Editing a minibinder against a DUF4352 domain-containing protein

The surface this binder covers is made largely of loops. It offers a group of tyrosines, several acidic side chains, and a patch where a phenylalanine sits beside a tryptophan. It belongs to our target, a DUF4352 domain-containing protein from uncultured Acetatifactor sp. Every structure and binding outcome here comes from computation, not from experiment.

The target sequence is: MKIPRSYEEPQEETKDKYHVGDTWENKTLRMTYTSCYEFTEYNQYNAPADGNKIICAEFEFENIGSSDTTVMYTDFHGYADGYEVNQSYAPDGTGMDFSVKMSAGRKGTGKVAFEVPEGAQEIEIEFSPNFWTSENVIFVYE

The starting binder, 74 residues long, is: QTYEEISAEKAQKMAKLAEKIKNHAIRYEILKEAAETDGDAEGVARSAKRKLDRMLLKLSERMSFFIEVAERRQ

Predicted starting complex, target first:
């Protein structure tokens, strides 16, 4: 039998990967994957390298716990066909490149961007809600 | 999983963050200089600065906690 308590448990057995419109939650954080898209409105200073493209994903967060919580863009990691990719300086937006601090019951939004190969077949975004645990959530870019 | 094993894993993740910070700082300095003469660099430089500042804050918070845990073990 696995460990008996909440955040030491694997994320629920009914969903391994999350798609746009899906909601995930643990004891303290609810998170909705609201959209994903390719970003093309860059200039020479934030353009992807030749052969790459920029993808973005957007999320809504709600603190459903009883104390302050923070979501940072550094809690997200991108993968293209199993290889980790770098975050991009894609469009300026609230939540993309700063912390979203929420007191109990408050909401926030975030946007992350990654530079991936144009030919990538499986692009995933991993969210790690707590640095001190191994809990993670996989969002599919589609 | 022992405390020492968890601490080594987290220390390694903190070192990886520090390397990313170094790379972002180099990129930010390049963008900052470009923004002095090219308006197309200004927004990108601001975004790079915000990313750098938040990575530094995150590293600082993780280091503070790590020191606190180490002090409890003596």
């Amino acid at each position: 039998m696995k460990i008996p308590r909440s955040y030491e448990e694997p994320q629920e057995e009914t969903k391994d990967k999350y798609h746009v419109g899906d909601t995930w939650e643990n004891k303290t954080l609810r998170m909705t994957y609201t959209s994903c898209y390719e970003f093309t409105e860059y200039n020479q200073y934030n353009a992807p390298a030749d052969g790459n493209k920029i993808i973005c994903a957007e999320f809504e967060f709600e603190n459903i716990g009883s104390s302050d919580t923070t979501v940072m863009y550094t809690d997200f990691h991108g993968y293209a066909d199993g290889y980790e990719v770098n975050q991009s300086y894609a469009p300026d937006g609230t939540g993309m490149d700063f912390s979203v601090k929420m007191s109990a019951g408050r909401k926030g939004t975030g946007k992350v961007a990654f530079e991936v190969p144009e030919g990538a077949q499986e692009i995933e975004i991993e969210f790690s809600p707590n640095f001190w645990t191994s809990e993670n959530v996989i969002f599919v870019y589609e | 999983q022992t405390y020492e094993e968890i601490s080594a894993e987290k220390a390694q993740k903190m070192a990886k963050l520090a390397e990313k910070i170094k790379n972002h700082a180099i990129r930010y300095e390049i963008l900052k200089e470009a923004a002095e003469t090219d308006g197309d660099a200004e927004g990108v430089a601001r975004s790079a600065k915000r990313k750098l500042d938040r990575m530094l804050l995150k590293l600082s918070e993780r280091m503070s906690f790590f020191i606190e845990v180490a002090e409890r073990r003596q």

The binder lays two helices across this surface. The region around their connecting loop surrounds target Tyr45. The middle of the helices covers target Tyr73 and Tyr89 and brings basic side chains up to target Asp75, Glu84, Asp92 and Asp97. Toward the binder's two ends, both helices meet target Phe131 and Trp132. Each trial edits the best binder so far, which we call the current lead, and is compared with it.

Trial 1 combines Asp38Leu and Arg54Asn, and it ranks far worse. In the starting binder, Asp38 in the loop hydrogen-bonds to target Tyr45, while Arg54 in the second helix lies against target Tyr73 and bonds to the backbone of Asp97. The variant cannot be placed reliably on the target, so we cannot tell which loss matters more.

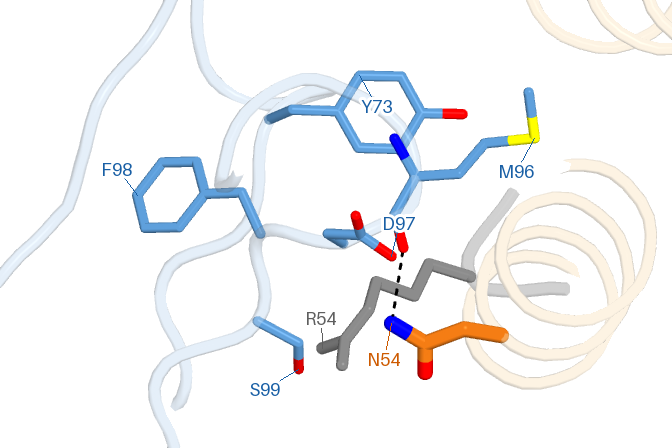
Arg54Asn near target Tyr73 and Asp97, with the old side chain gray, the new one orange and target residues blue. In every panel, a dashed line is a polar contact in that particular model; the text goes by what most predictions agree on, which may be fewer bonds.

With Arg27Val and Met55Glu, in trial 2, predicted binding is weaker. Binder Arg27, in the first helix, reaches the backbone of target Tyr45 and rests on Tyr89, whereas Met55 only grazes target Thr74. The new arrangement is uncertain. Valine may lack the reach, or glutamate may be unwelcome beside an acidic surface.

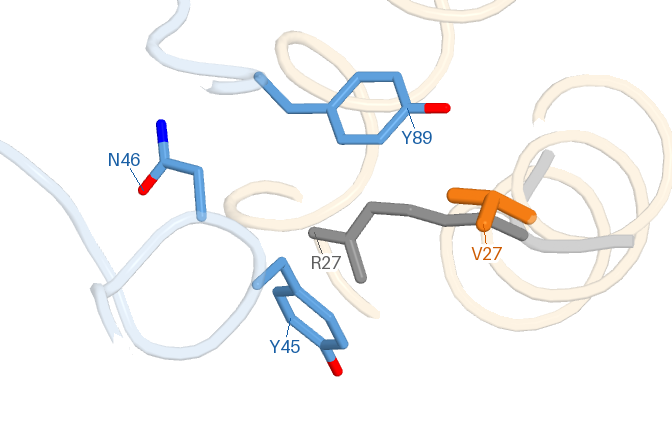
Arg27Val beside target Tyr45, Asn46 and Tyr89.

Trial 3 puts Ser47Tyr, Arg54Val and Lys58His into the second helix and comes out far behind in the prediction. Binder Ser47 has little contact to lose, but Lys58 touches target Met72, hydrogen-bonds to Thr74 and forms a salt bridge with Asp75. Removing two long, positive side chains may be the cost, though no dependable model of the complex emerges.

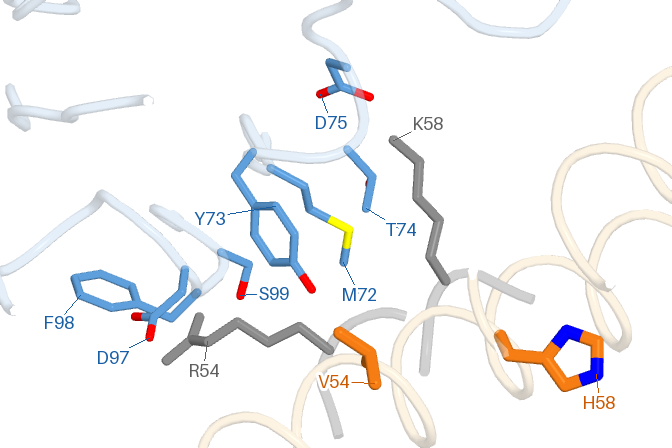
Arg54Val and Lys58His, laid onto the earlier design's pose, near target Tyr73, Asp75 and Asp97.

Trial 4 brings Arg50His, Arg54Leu and Phe66Tyr, and predicted affinity increases. Binder His50 gives up salt bridges to target Asp92 and Asp97 and simply rests against Asp97. Binder Leu54 loses arginine's hydrogen bond but fits against target Met72, Tyr73 and Ser99, while Tyr66 makes lighter contact with target Trp132. Elsewhere, binder Met14 and Arg62 gain contacts with target Phe131 and Trp132, respectively. Leucine plausibly suits its methionine and aromatic neighbours, but no edit is isolated. All three pass into the current lead.

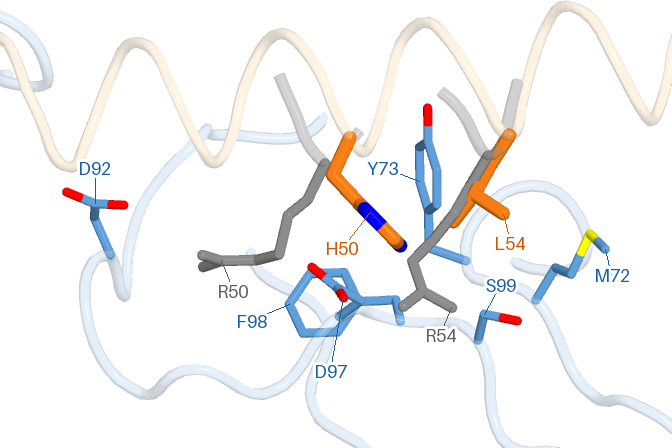
Arg54Leu and Arg50His with target Met72, Tyr73, Asp92 and Asp97.

In trial 5, His24Trp and Arg27Met are predicted to destabilize the complex. Both new side chains still touch target Tyr89, but the hydrogen bonds to that residue and to the Tyr45 backbone disappear. Other losses include the salt bridge from binder Lys20 to target Glu84. Nonpolar contact alone seems a poor substitute here.

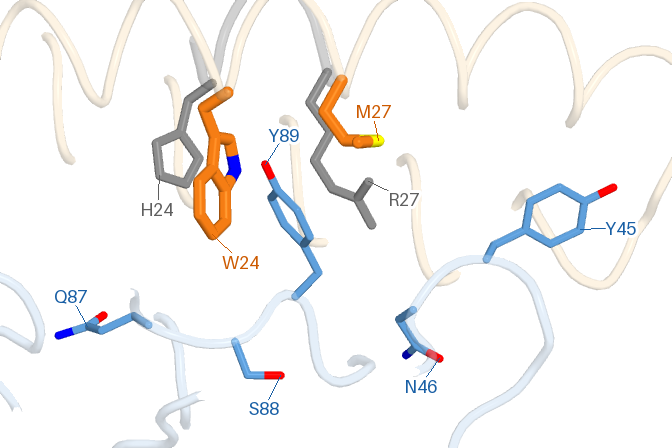
His24Trp and Arg27Met near target Tyr45, Ser88 and Tyr89.

Trial 6 pairs Asp38Glu with Asp40His, and predicted binding is much weaker. Both binder aspartates lie against target Tyr45, and the backbone of Asp40 bonds to target Asn43. The prediction settles on no clear placement. Since glutamate keeps the charge, its extra length or the histidine may disturb a closely fitted turn.

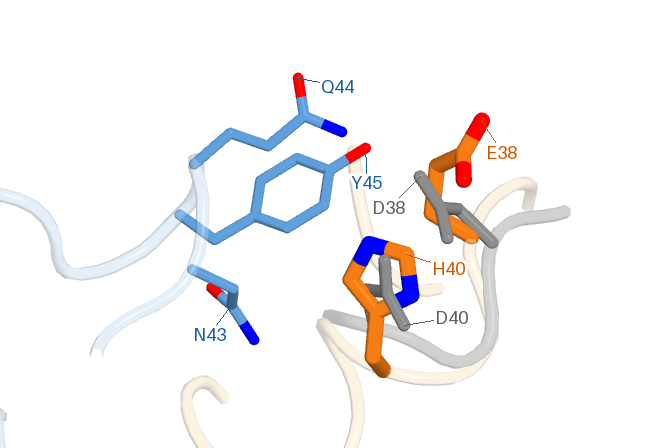
Asp38Glu and Asp40His beside target Asn43, Gln44 and Tyr45.

Trial 7 is Arg73Asn alone, and it ranks about the same. This position lies at the end of the binder's second helix, where neither side chain keeps a lasting contact with the target. The edit is not carried forward from this trial.

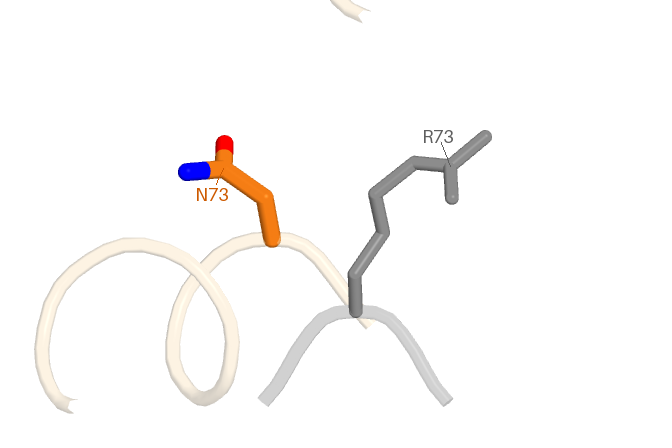
Arg73Asn, with no target residue close enough to draw.

For trial 8, the edits are Ala41Leu, Gly43Ser and Lys51Gln, and predicted affinity decreases sharply. Binder Ala41 sits against target Tyr45, Gly43 has no regular partner, and Lys51 lies among target Tyr73, Tyr89 and Phe98 while bonding to the Ser88 backbone. Crowding by leucine and loss of lysine's charge are both possible causes, but the new geometry is unresolved.

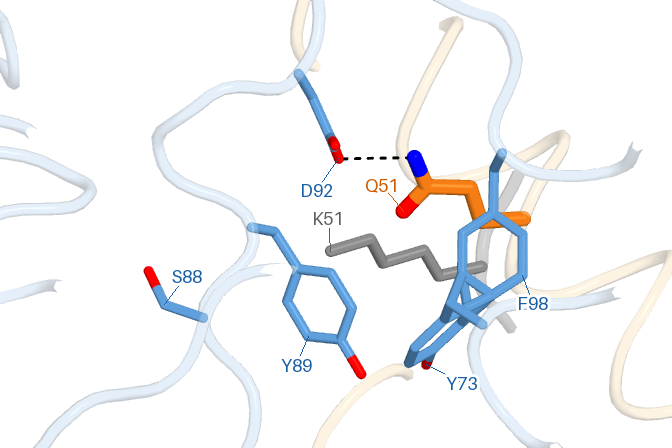
Lys51Gln among target Tyr73, Ser88, Tyr89 and Phe98.

Trial 9 changes the first helix with Lys10Glu, Met14Phe and Arg27Tyr, and it ranks far worse. Binder Lys10 lies along target Phe131 and Trp132 and hydrogen-bonds to the Phe131 backbone, with Met14 also touching Phe131. A charged glutamate cannot donate that bond, and binder Arg27's bond is at risk too. Without a trustworthy structure, these remain inferences.

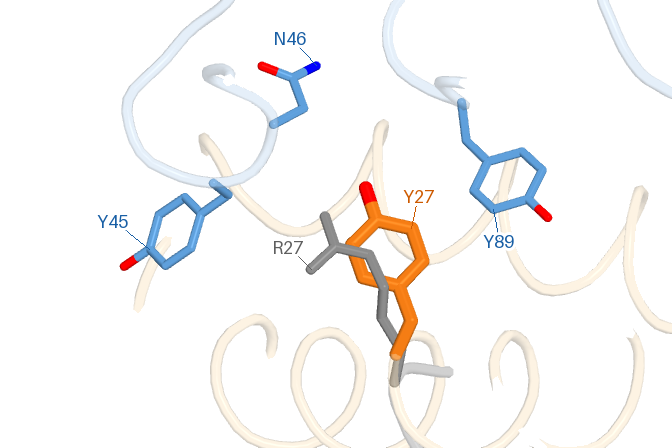
Arg27Tyr beside target Tyr45, Asn46 and Tyr89.

Trial 10 makes one edit, Ser7Met, which comes out ahead in the prediction. Early in the binder's first helix, serine has no consistent contact, while the longer methionine just brushes target Trp132. Binder Arg62 meanwhile loses its contact with that tryptophan. Extra nonpolar surface near the ring may help, though such light contact hardly explains the gain. Met7 joins the current lead.

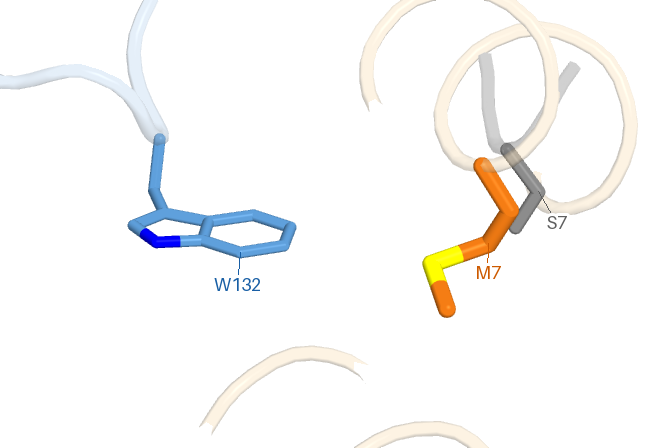
Ser7Met next to target Trp132.

With Lys58Phe in trial 11, predicted binding is far weaker. In the current lead, Lys58 forms a salt bridge with target Asp75, which phenylalanine cannot do, and the variant finds no convincing position on the target. This single edit shows that the position matters, probably because the aspartate favors a positive partner.

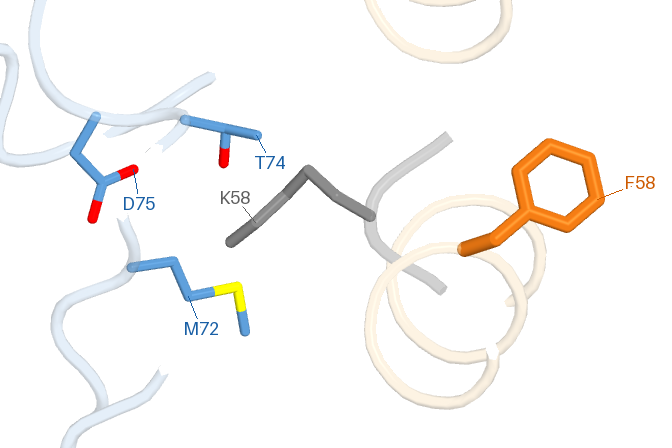
Lys58Phe near target Met72, Thr74 and Asp75.

Trial 12, Lys10Ala with Lys51Asp, is predicted to destabilize the complex severely. Alanine is too short to copy binder Lys10's contacts with target Phe131 and Trp132. Aspartate puts a negative charge where binder Lys51 touches target Tyr73, Tyr89 and Asp97, which may cause repulsion. The variant's own contacts are too uncertain to read.

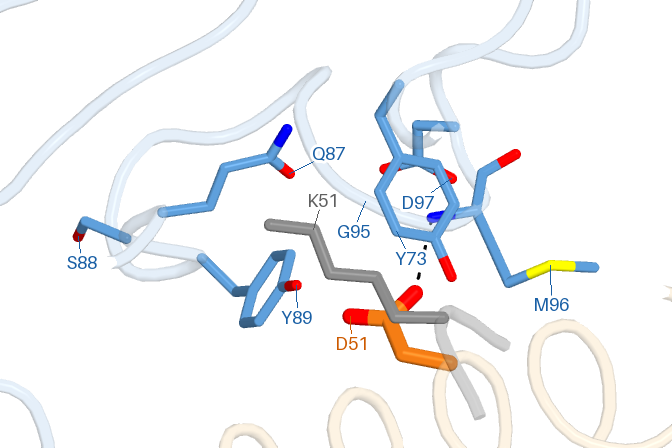
Lys51Asp among target Tyr73, Tyr89 and Asp97.

Trial 13 tries Lys51Arg, and predicted affinity is essentially unchanged. Arginine keeps the contacts with target Tyr73 and Tyr89, adding a hydrogen bond to Gln87 and a salt bridge with Asp92. However, binder His24, Asp38 and Lys58 lose polar links to target Tyr89, Gln44 and Asp75, respectively. Gains and losses appear to cancel, and the current lead keeps lysine.

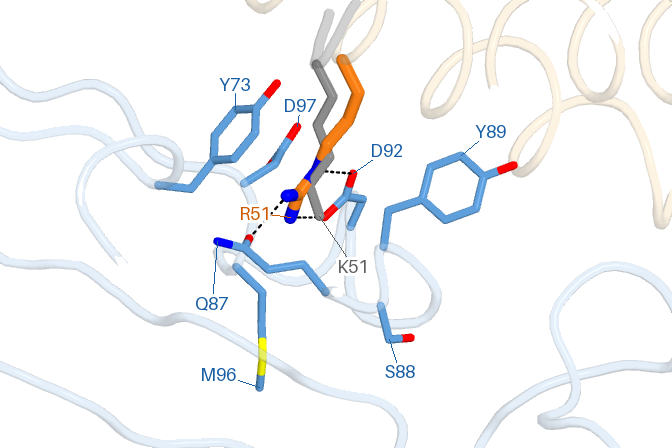
Lys51Arg with target Tyr73, Gln87, Tyr89 and Asp92.

In trial 14, Lys10Leu, Asp38Phe and Met55Pro come out far behind in the prediction. The first two remove side chains that hydrogen-bond to target Phe131, Gln44 and Tyr45. Binder Met55 only skims the target, but proline in mid-helix tends to disrupt the backbone. Any of these could contribute, and no binding mode is well defined.

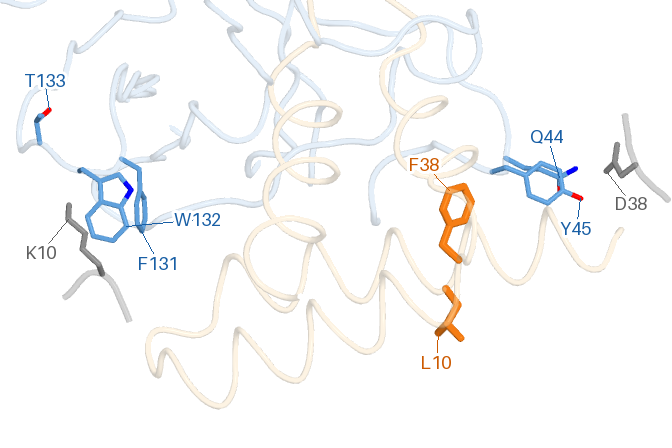
Lys10Leu and Asp38Phe, laid onto the earlier design's pose, with target Gln44, Tyr45, Phe131 and Trp132.

Trial 15 combines Phe65Ser and Arg73Asn, and predicted binding is stronger. Late in the second helix, binder Phe65 lies against target Trp132; the serine hydrogen-bonds to it instead, and binder Met7 and Val69 now close against the ring. Binder Asn73 remains out of contact and made little difference alone, so serine is the likelier cause. A smaller side chain may let the tryptophan settle among its neighbours. Both edits enter the current lead.

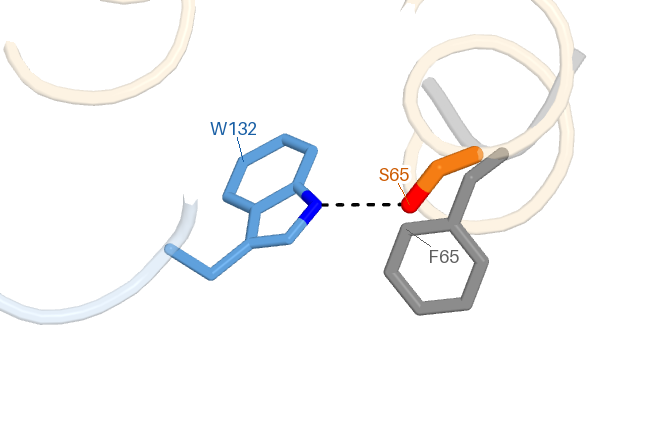
Phe65Ser next to target Trp132.

Trial 16 introduces Ser47Arg and Leu54His, and it ranks worse. Where serine hardly reaches the target, binder Arg47 bonds to the backbone of target Tyr89, pairs with Asp92 and touches Phe98. Binder His54 keeps leucine's partners, target Met72, Tyr73 and Ser99. The contacts do not explain the decline, although the more polar histidine may suit that spot less well.

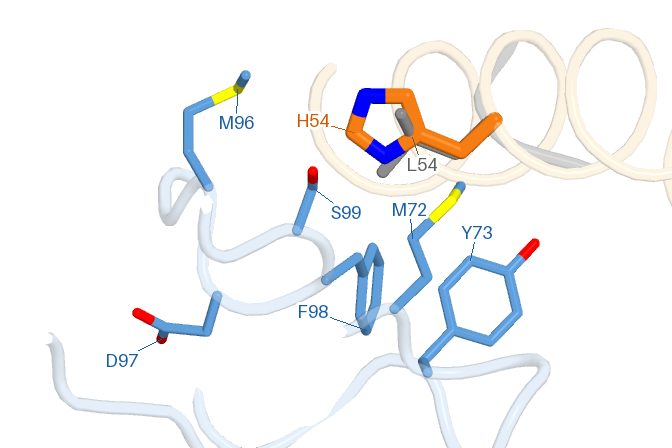
Leu54His near target Met72, Tyr73 and Ser99.

With Asp40His and Val44His in trial 17, predicted affinity decreases. Binder residue 40 loses its backbone bond to target Asn43 and most of its contact with Tyr45. Binder His44 bonds to Asn43 instead and retains valine's contacts with target Tyr45 and Asn46, while binder Met55 gains contact with target Tyr73. The larger rings may fit less neatly where the second helix begins.

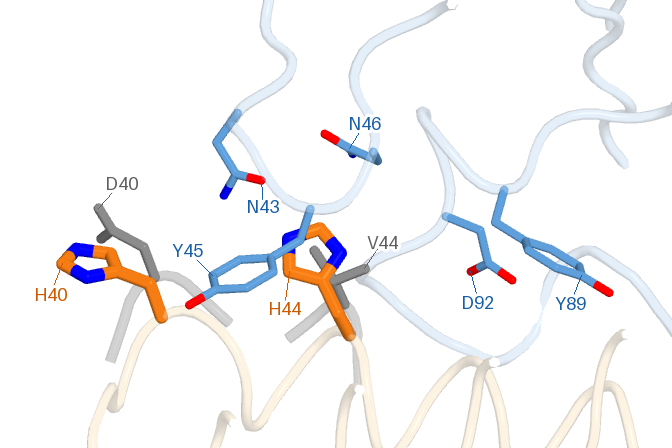
Val44His and Asp40His beside target Asn43, Tyr45 and Asn46.

Trial 18 is Lys10Phe, and predicted binding is much weaker. Phenylalanine still lies against target Phe131 and Trp132, and binder Met55 again gains contact with target Tyr73, but the hydrogen bond to the Phe131 backbone is gone. Even beside two aromatic rings, then, lysine's amino group seems to supply something that another ring cannot.

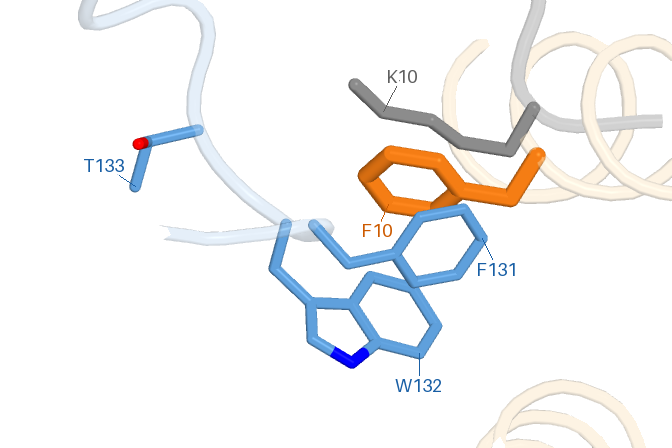
Lys10Phe near target Phe131, Trp132 and Thr133.

The best design overall is the one from trial 15, carrying Ser7Met, Arg50His, Arg54Leu, Phe65Ser, Phe66Tyr and Arg73Asn. It ranks far better than the start, and its interface is predicted with confidence.

Its sequence is: QTYEEIMAEKAQKMAKLAEKIKNHAIRYEILKEAAETDGDAEGVARSAKHKLDLMLLKLSERMSSYIEVAERNQ

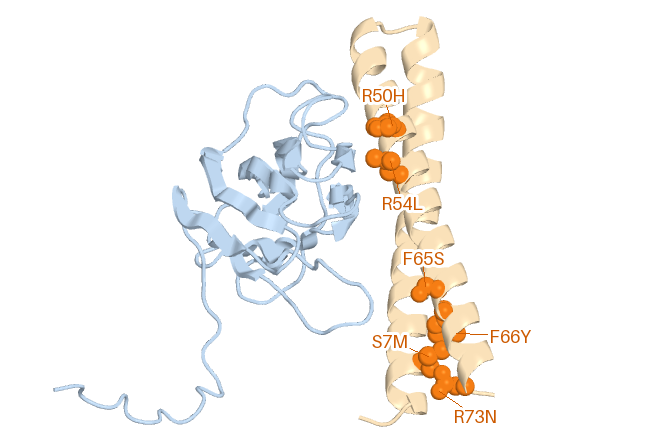
The whole final complex, with the target pale blue, the binder pale orange and side chains that differ from the start as orange spheres.

So what does this target want from a binder? The predictions most clearly favor lysine at binder position 10, bonding to the backbone of target Phe131, and at 58, pairing with target Asp75. At binder position 51, against target Tyr73 and Tyr89, they accept either long, positive side chain, lysine or arginine. Around target Trp132, they favor methionine at binder position 7 and, apparently, a small hydrogen-bonding residue at 65.

The evidence from combined edits is less direct. It favors leucine at binder position 54, alongside His50 and Tyr66, and keeping the hydrogen bonds of binder His24 and Arg27. It also favors leaving binder Asp38, Asp40, Ala41 and Val44 in place around target Tyr45. The predictions disfavor phenylalanine in place of binder Lys10 or Lys58 and, more tentatively, extra bulk around the turn, acidic replacements for the contacting lysines, and proline within the second helix.